User: The target is a TfoX/Sxy family protein from Actinomycetota, possibly just one domain of it.

Target sequence: MAYDEKLADRVREELGARKNIDEIKMFGGLCFTLNGNMACGVRKDGLLVRVAVDEFEQLLKQPGAHTMDMMAGRTPKGFIVVDGASVSTKPTLKKWVARGVAMAAAMPPKAKGKAKVKKKK

Starting nanobody, numbered sequentially: EVQLAESGGGLVEPGGSLRLSCAASGRKKKEIWVGWGRQAPGKQRELVATITLGGSINYVDSVKGRFTISRDNAKNTVYLQMNSLKPEDTAVYYCNANLLMRRLNLDFSWGQGTQVTVSS

This is the structural model for those sequences.
Amino acid sequence: MAYDEKLADRVREELGARKNIDEIKMFGGLCFTLNGNMACGVRKDGLLVRVAVDEFEQLLKQPGAHTMDMMAGRTPKGFIVVDGASVSTKPTLKKWVARGVAMAAAMPPKAKGKAKVKKKK
Amino acid sequence: EVQLAESGGGLVEPGGSLRLSCAASGRKKKEIWVGWGRQAPGKQRELVATITLGGSINYVDSVKGRFTISRDNAKNTVYLQMNSLKPEDTAVYYCNANLLMRRLNLDFSWGQGTQVTVSS
Repeated sequence: MAYDEKLADRVREELGARKNIDEIKMFGGLCFTLNGNMACGVRKDGLLVRVAVDEFEQLLKQPGAHTMDMMAGRTPKGFIVVDGASVSTKPTLKKWVARGVAMAAAMPPKAKGKAKVKKKK
Repeated sequence: EVQLAESGGGLVEPGGSLRLSCAASGRKKKEIWVGWGRQAPGKQRELVATITLGGSINYVDSVKGRFTISRDNAKNTVYLQMNSLKPEDTAVYYCNANLLMRRLNLDFSWGQGTQVTVSS
């Protein structure tokens, strides 16, 4: 997997025992969803965070924040990448993770598909 | 808004083949990519194969050369041809759409899943 596993462990700590958190392995990263909505993700280069579109430009001014690269030249304004160095302390990581969680929590829940079809027969 | 319906799962012997289908409906928004994920018992869900609107394809290394993703835009259907199946491929397979919402906001939509069991 091409993502920072130590950062992923730190994100798991910040998420704690919250219910309805799921992890999805993706190409180039690990995605954390709340109620089926992406809250944040861990890449090799840092932390991907869901943000409010109207805060996008303001948040890009934060240390280590930059746009998410996208195929076909599109830049989603609902997401920001923060370099690993800029979330190296617990308070800075906590702040960014909480922002993504708050965004996901405010969204309508999504059907995640049946990950467990009565997994115990 | 997007509804995804998977079909084509089942029980198959090692070395066998299955073809999964994913029909999409209710879709009026742009897509970035469509694909398949899977979740084995006790494991994280993982993306397996994706195809973008522009036709770029990615596979996880464990299925390269065995699985082929394709799309029929006229039918709004995405297929996963699975050949040379192994017990390790046993999982619930989910169709996935990554929708580009208004203001370039990404989101994920998953179907209900279809069980694939490869029994030795």

Expert: The structures and binding effects that follow, however plausible, are computed rather than measured.

User: Do p.Trp33Met and p.Asp107Ile together make the binder–target association less stable?

Expert: Yes, it is predicted to become less stable. Binder Trp33 in CDR1 grazes target Met26, while Asp107 in CDR3 forms a salt bridge with target Arg50 and lies against Lys110. Isoleucine cannot pair with those charges, but the mutant has no reliable placement, and neither mutation can be singled out.

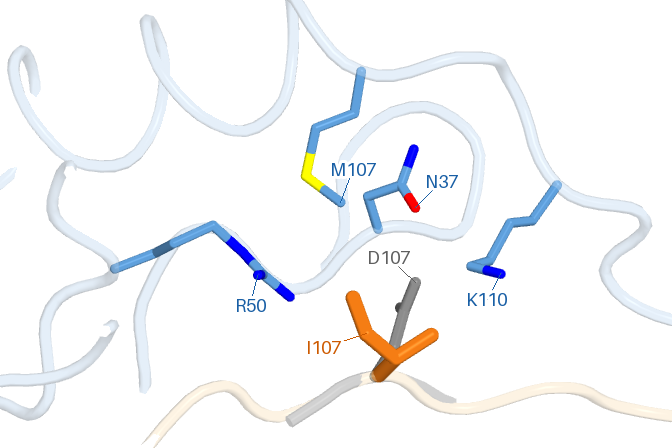
Here p.Asp107Ile is overlaid on the earlier pose near target Arg50 and Lys110, with the old side chain gray, the new one orange and target residues blue. Only one of the repeated predictions is pictured each time, with dashes for its possible hydrogen bonds; the text goes by what most predictions agree on, which may be fewer bonds.

User: If the binder carried p.Tyr59Pro, would its binding get stronger?

Expert: No, it is predicted to weaken. Tyr59 in CDR2 only brushes target Phe27, and the mutant's position is uncertain. Proline lacks a backbone NH and may distort this strand.

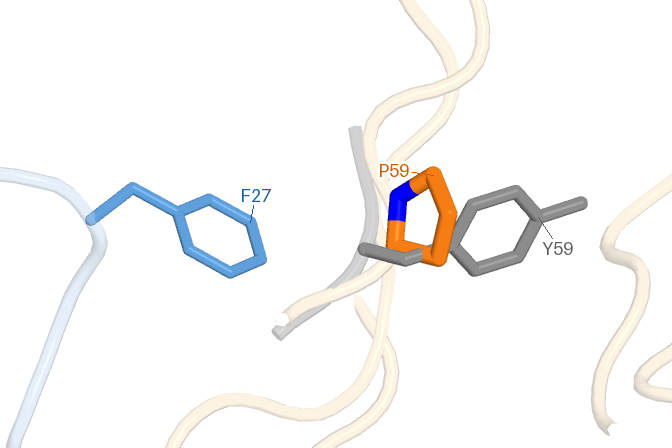
The p.Tyr59Pro mutation is overlaid on the earlier pose beside target Phe27.

User: Would p.Ile32Gln with p.Leu104Arg likely compromise the binder's hold?

Expert: Yes, the modelled hold loosens. Ile32 in CDR1 rests on target Met70, and Leu104 in CDR3 on target Pro76. Both become polar, and arginine might be repelled by target Arg74 and Lys77, though no dependable pose confirms this.

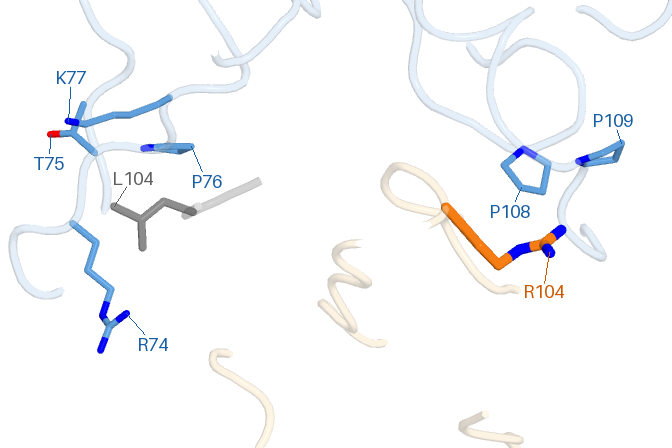
The p.Leu104Arg mutation is overlaid on the earlier pose near target Arg74, Pro76 and Lys77.

User: Do p.Ser56Ile and p.Phe108Tyr make the association less stable?

Expert: Yes, predicted stability falls. Ser56 in CDR2 has no lasting target contact, whereas Phe108 in CDR3 sits against target Met26 and Cys31. A hydroxyl may suit that nonpolar patch poorly, but the pose is unresolved and either mutation could be responsible.

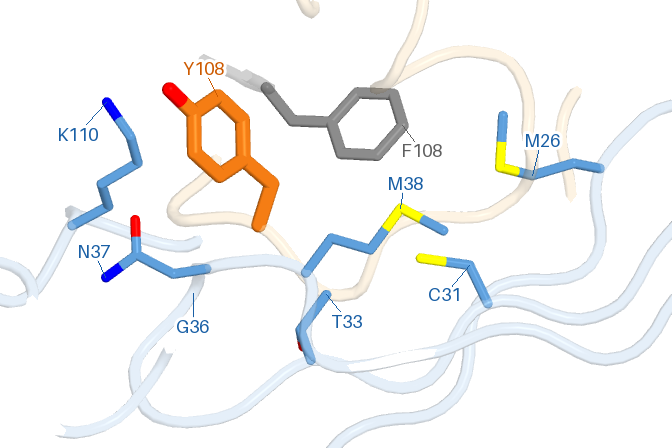
The p.Phe108Tyr mutation is overlaid on the earlier pose near target Met26, Cys31 and Met38.

User: With p.Leu104Tyr and p.Phe108Glu, would binding get stronger?

Expert: No, it is expected to weaken. Tyrosine adds bulk by target Pro76, and glutamate brings charge toward target Met26 and Cys31. Burying that charge could be costly, although this double mutant yields no clear pose to judge from.

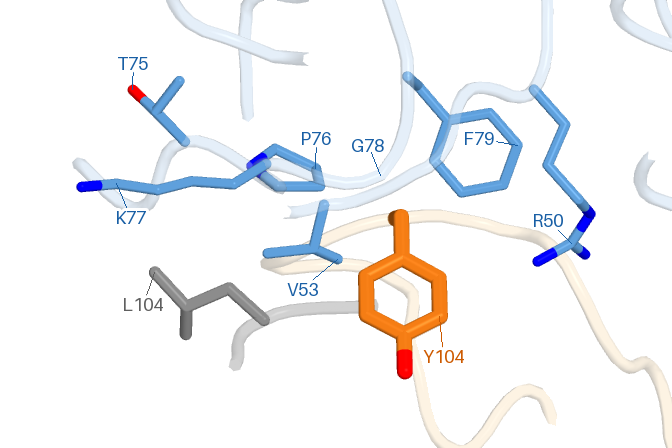
The p.Leu104Tyr mutation is overlaid on the earlier pose near target Pro76, Lys77 and Phe79.

User: Would p.Ile32Phe likely compromise the hold?

Expert: Unlikely; the predicted hold stays about the same. Phenylalanine might replace isoleucine's nonpolar contact with target Met70, but its placement is doubtful. The starting design remains the running best.

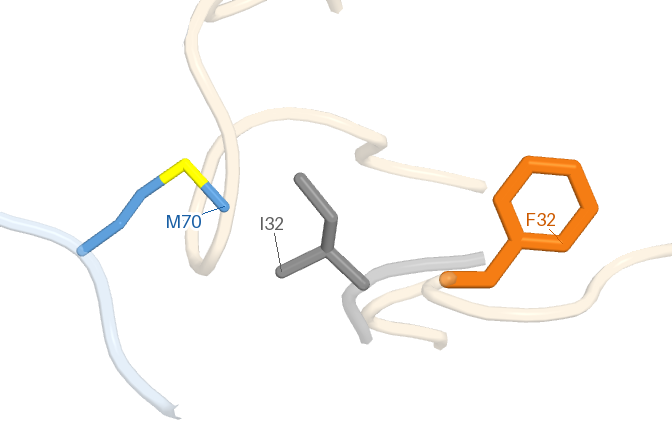
The p.Ile32Phe mutation is overlaid on the earlier pose beside target Met70.

User: Does p.Asn58Lys make the association less stable?

Expert: No, it is predicted to become more stable, making this the running best. Both residues at this CDR2 position lean on target Phe27, and lysine's longer chain may suit the ring better. Elsewhere, binder Leu104 reaches target Met70 and binder Asp107 hydrogen-bonds to the backbone of target Met38, while binder Asn105 and Leu106 lose hydrogen bonds to target Arg50.

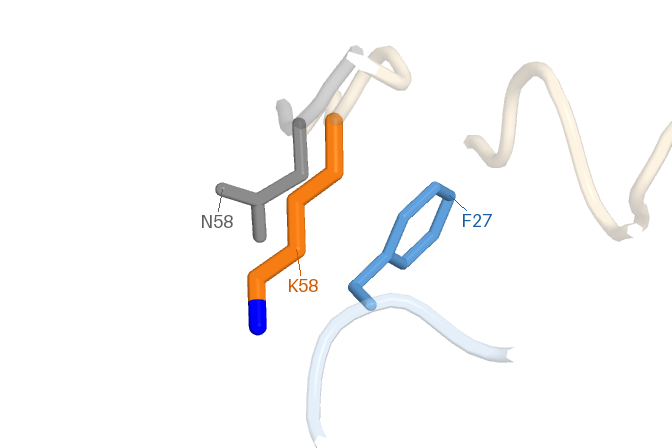
The p.Asn58Lys mutation is shown beside target Phe27.

User: If the running best carried p.Ser109Gly, would binding get stronger?

Expert: No, predicted binding weakens sharply, with no settled pose. Ser109 in CDR3 only skims target Lys110 and Ala111, so contacts explain little. Glycine may make the loop too flexible.

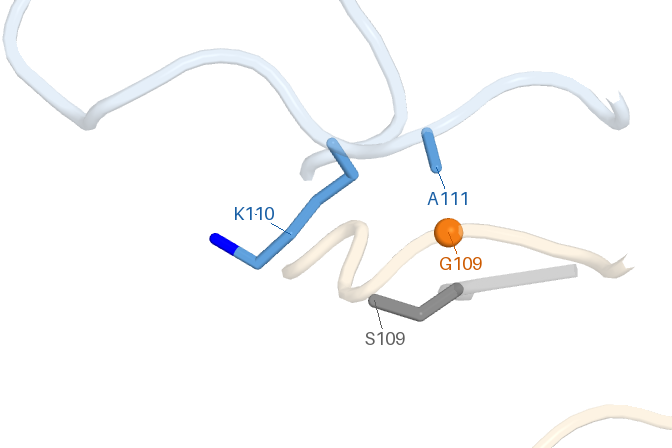
The p.Ser109Gly mutation is overlaid on the earlier pose near target Lys110 and Ala111.

User: Would p.Leu106Ser likely compromise the hold?

Expert: Yes, severely, according to the prediction. Leu106 in CDR3 nestles against target Met38 and Phe79 and shares a backbone hydrogen bond with Met38. The mutant cannot be placed reliably, but small, polar serine probably leaves that hydrophobic site unfilled.

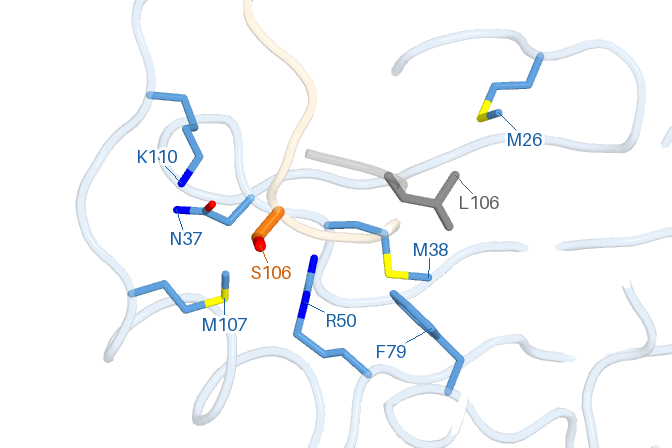
The p.Leu106Ser mutation is overlaid on the earlier pose near target Met38, Arg50 and Phe79.

User: Does p.Leu104Asp make the association less stable?

Expert: No, computed stability rises, and this becomes the running best. Leucine's contacts with target Met68 and Met70 give way to a backbone hydrogen bond between Asp104 and target Lys77. A negative charge plausibly suits this basic loop. The pose also shifts, bringing binder Trp33 onto target Met26 and moving binder Leu106 off target Met38 and onto Pro76.

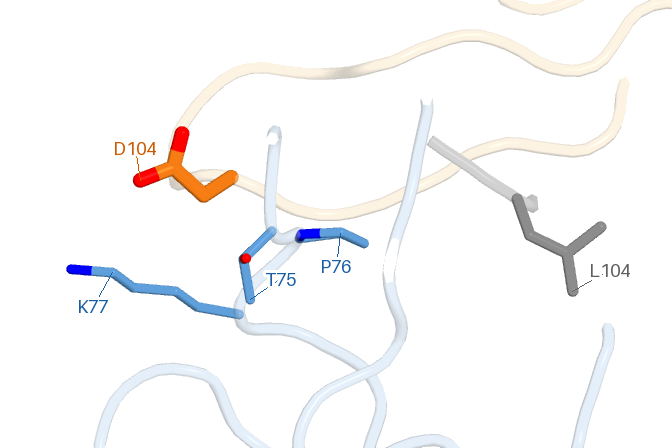
The p.Leu104Asp mutation is shown near target Thr75, Pro76 and Lys77, with the old binder overlaid on the new pose.

User: With p.Leu106Met and p.Phe108Met, would binding get stronger?

Expert: Yes, it is predicted to strengthen, and both carry forward. Binder position 106 keeps its backbone hydrogen bond to target Arg50 and its contacts with Met68 and Phe79, trading Pro76 for Met70. Binder Met108 retains target Met26 but loses Met38. Flexible nonpolar chains may fit this methionine-rich surface well, though the credit cannot be divided.

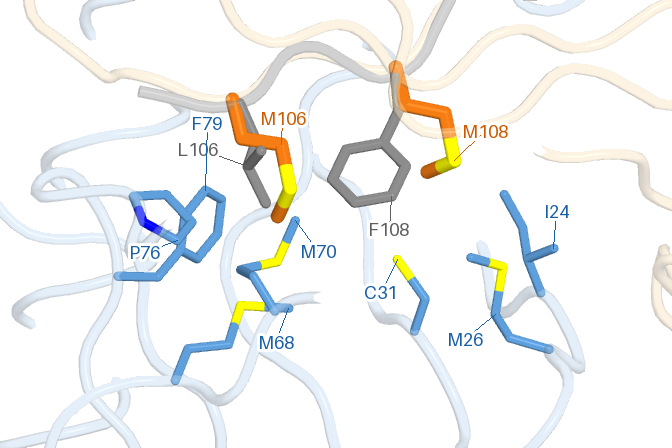
The p.Leu106Met and p.Phe108Met mutations are shown near target Met26, Met68, Met70 and Phe79.

User: Would p.Thr52Leu with p.Asp104Pro likely compromise the hold?

Expert: Yes, the predicted hold is far weaker, and the pose becomes uncertain. Thr52 in CDR2 touches target Met71, where leucine might crowd. Proline removes the charge and backbone NH of binder Asp104, possibly breaking its bond to target Lys77. Either mutation could account for the loss.

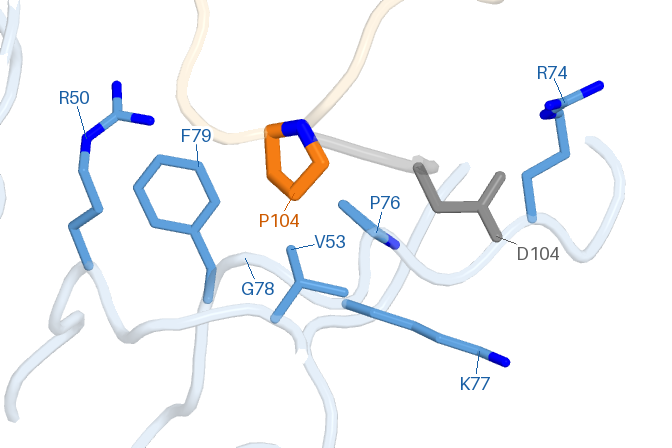
The p.Asp104Pro mutation is overlaid on the earlier pose near target Arg74, Pro76 and Lys77.

User: Does p.Met101Asp make the association less stable?

Expert: No, it is predicted to become far more stable, giving a new running best. Neither residue at this CDR3 position contacts the target consistently. Binder Ile32 and Met106 leave target Met70 for Met71 and Met38 respectively, which hardly explains so large a gain. Aspartate may complement the target's positive charge from a distance or favor a useful loop shape.

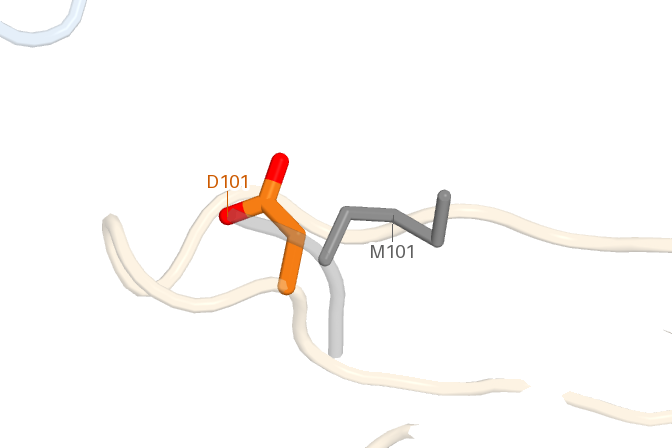
The p.Met101Asp mutation is shown with no target residue close enough to draw.

User: With p.Asn98Met and p.Leu100Met, would binding get stronger?

Expert: Yes, modelled binding strengthens, and both join the running best. In CDR3, Met98 reaches target Met38, whereas asparagine had no steady partner, and Met100 keeps leucine's contacts with target Arg74 and Pro76. Binder Lys30 now touches target Arg74, and the backbone of binder Asp101 hydrogen-bonds to it, while binder Met106 leaves target Met38. The new nonpolar contact may help, but neither mutation appears alone.

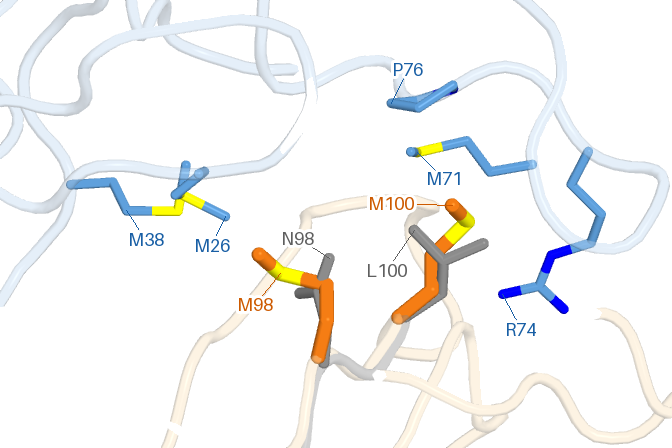
The p.Asn98Met and p.Leu100Met mutations are shown near target Met38, Arg74 and Pro76.

User: Would p.Arg103Lys likely compromise the hold?

Expert: Unlikely; the expected hold is about the same, so Arg103 stays. This CDR3 arginine only grazes target Val53, Asp54 and Lys77. Lysine keeps the charge and the faint contacts with Val53 and Lys77, suggesting a peripheral position.

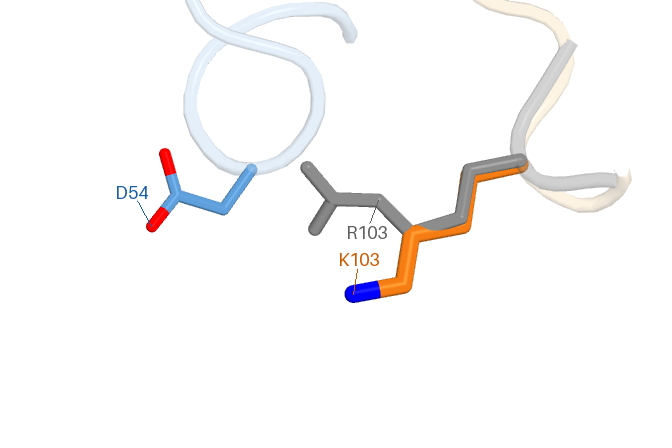
The p.Arg103Lys mutation is shown near target Asp54.

User: Which design is best overall?

Expert: The one carrying p.Asn58Lys, p.Asn98Met, p.Leu100Met, p.Met101Asp, p.Leu104Asp, p.Leu106Met and p.Phe108Met. It is predicted to bind far better than the start, with a confidently modelled interface.

Its sequence: EVQLAESGGGLVEPGGSLRLSCAASGRKKKEIWVGWGRQAPGKQRELVATITLGGSIKYVDSVKGRFTISRDNAKNTVYLQMNSLKPEDTAVYYCNAMLMDRRDNMDMSWGQGTQVTVSS

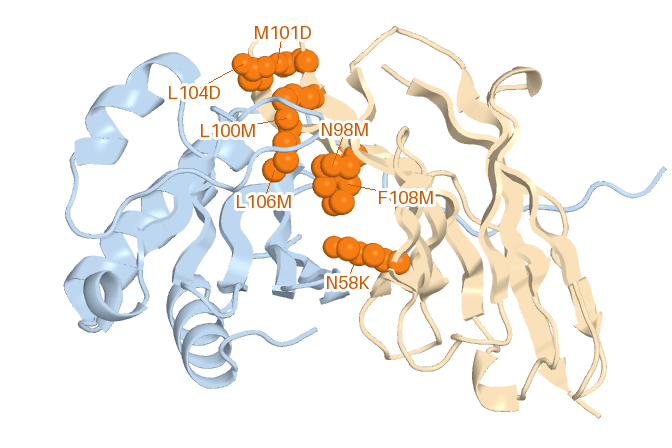
The final complex shows the target in pale blue, the binder in pale orange and side chains that differ from the start as orange spheres.

User: What does this target want from a binder?

Expert: The predictions favor sizeable nonpolar side chains in CDR3: binder Met106 against target Met68, Met71, Pro76 and Phe79, Met108 against target Met26 and Met38, Met98 against target Met38, and Met100 by target Pro76.

They also favor acidic residues around that patch. In the final model, binder Asp104 forms salt bridges with target Arg74 and Lys77, and binder Asp107 with target Lys110. Aspartate is strongly favored at binder position 101, despite forming no salt bridge.

Binder framework residues Arg45 and Leu47, unchanged throughout, pair with the backbone of target Lys25, while binder Leu47, Thr50 and Lys58 cover target Phe27.

The predictions argue against serine at binder position 106, glycine at 109 and proline at 59. More tentatively, since the evidence comes from double mutants, they discourage losing the charge at 107, adding polarity at 108, or placing arginine, tyrosine or proline at 104.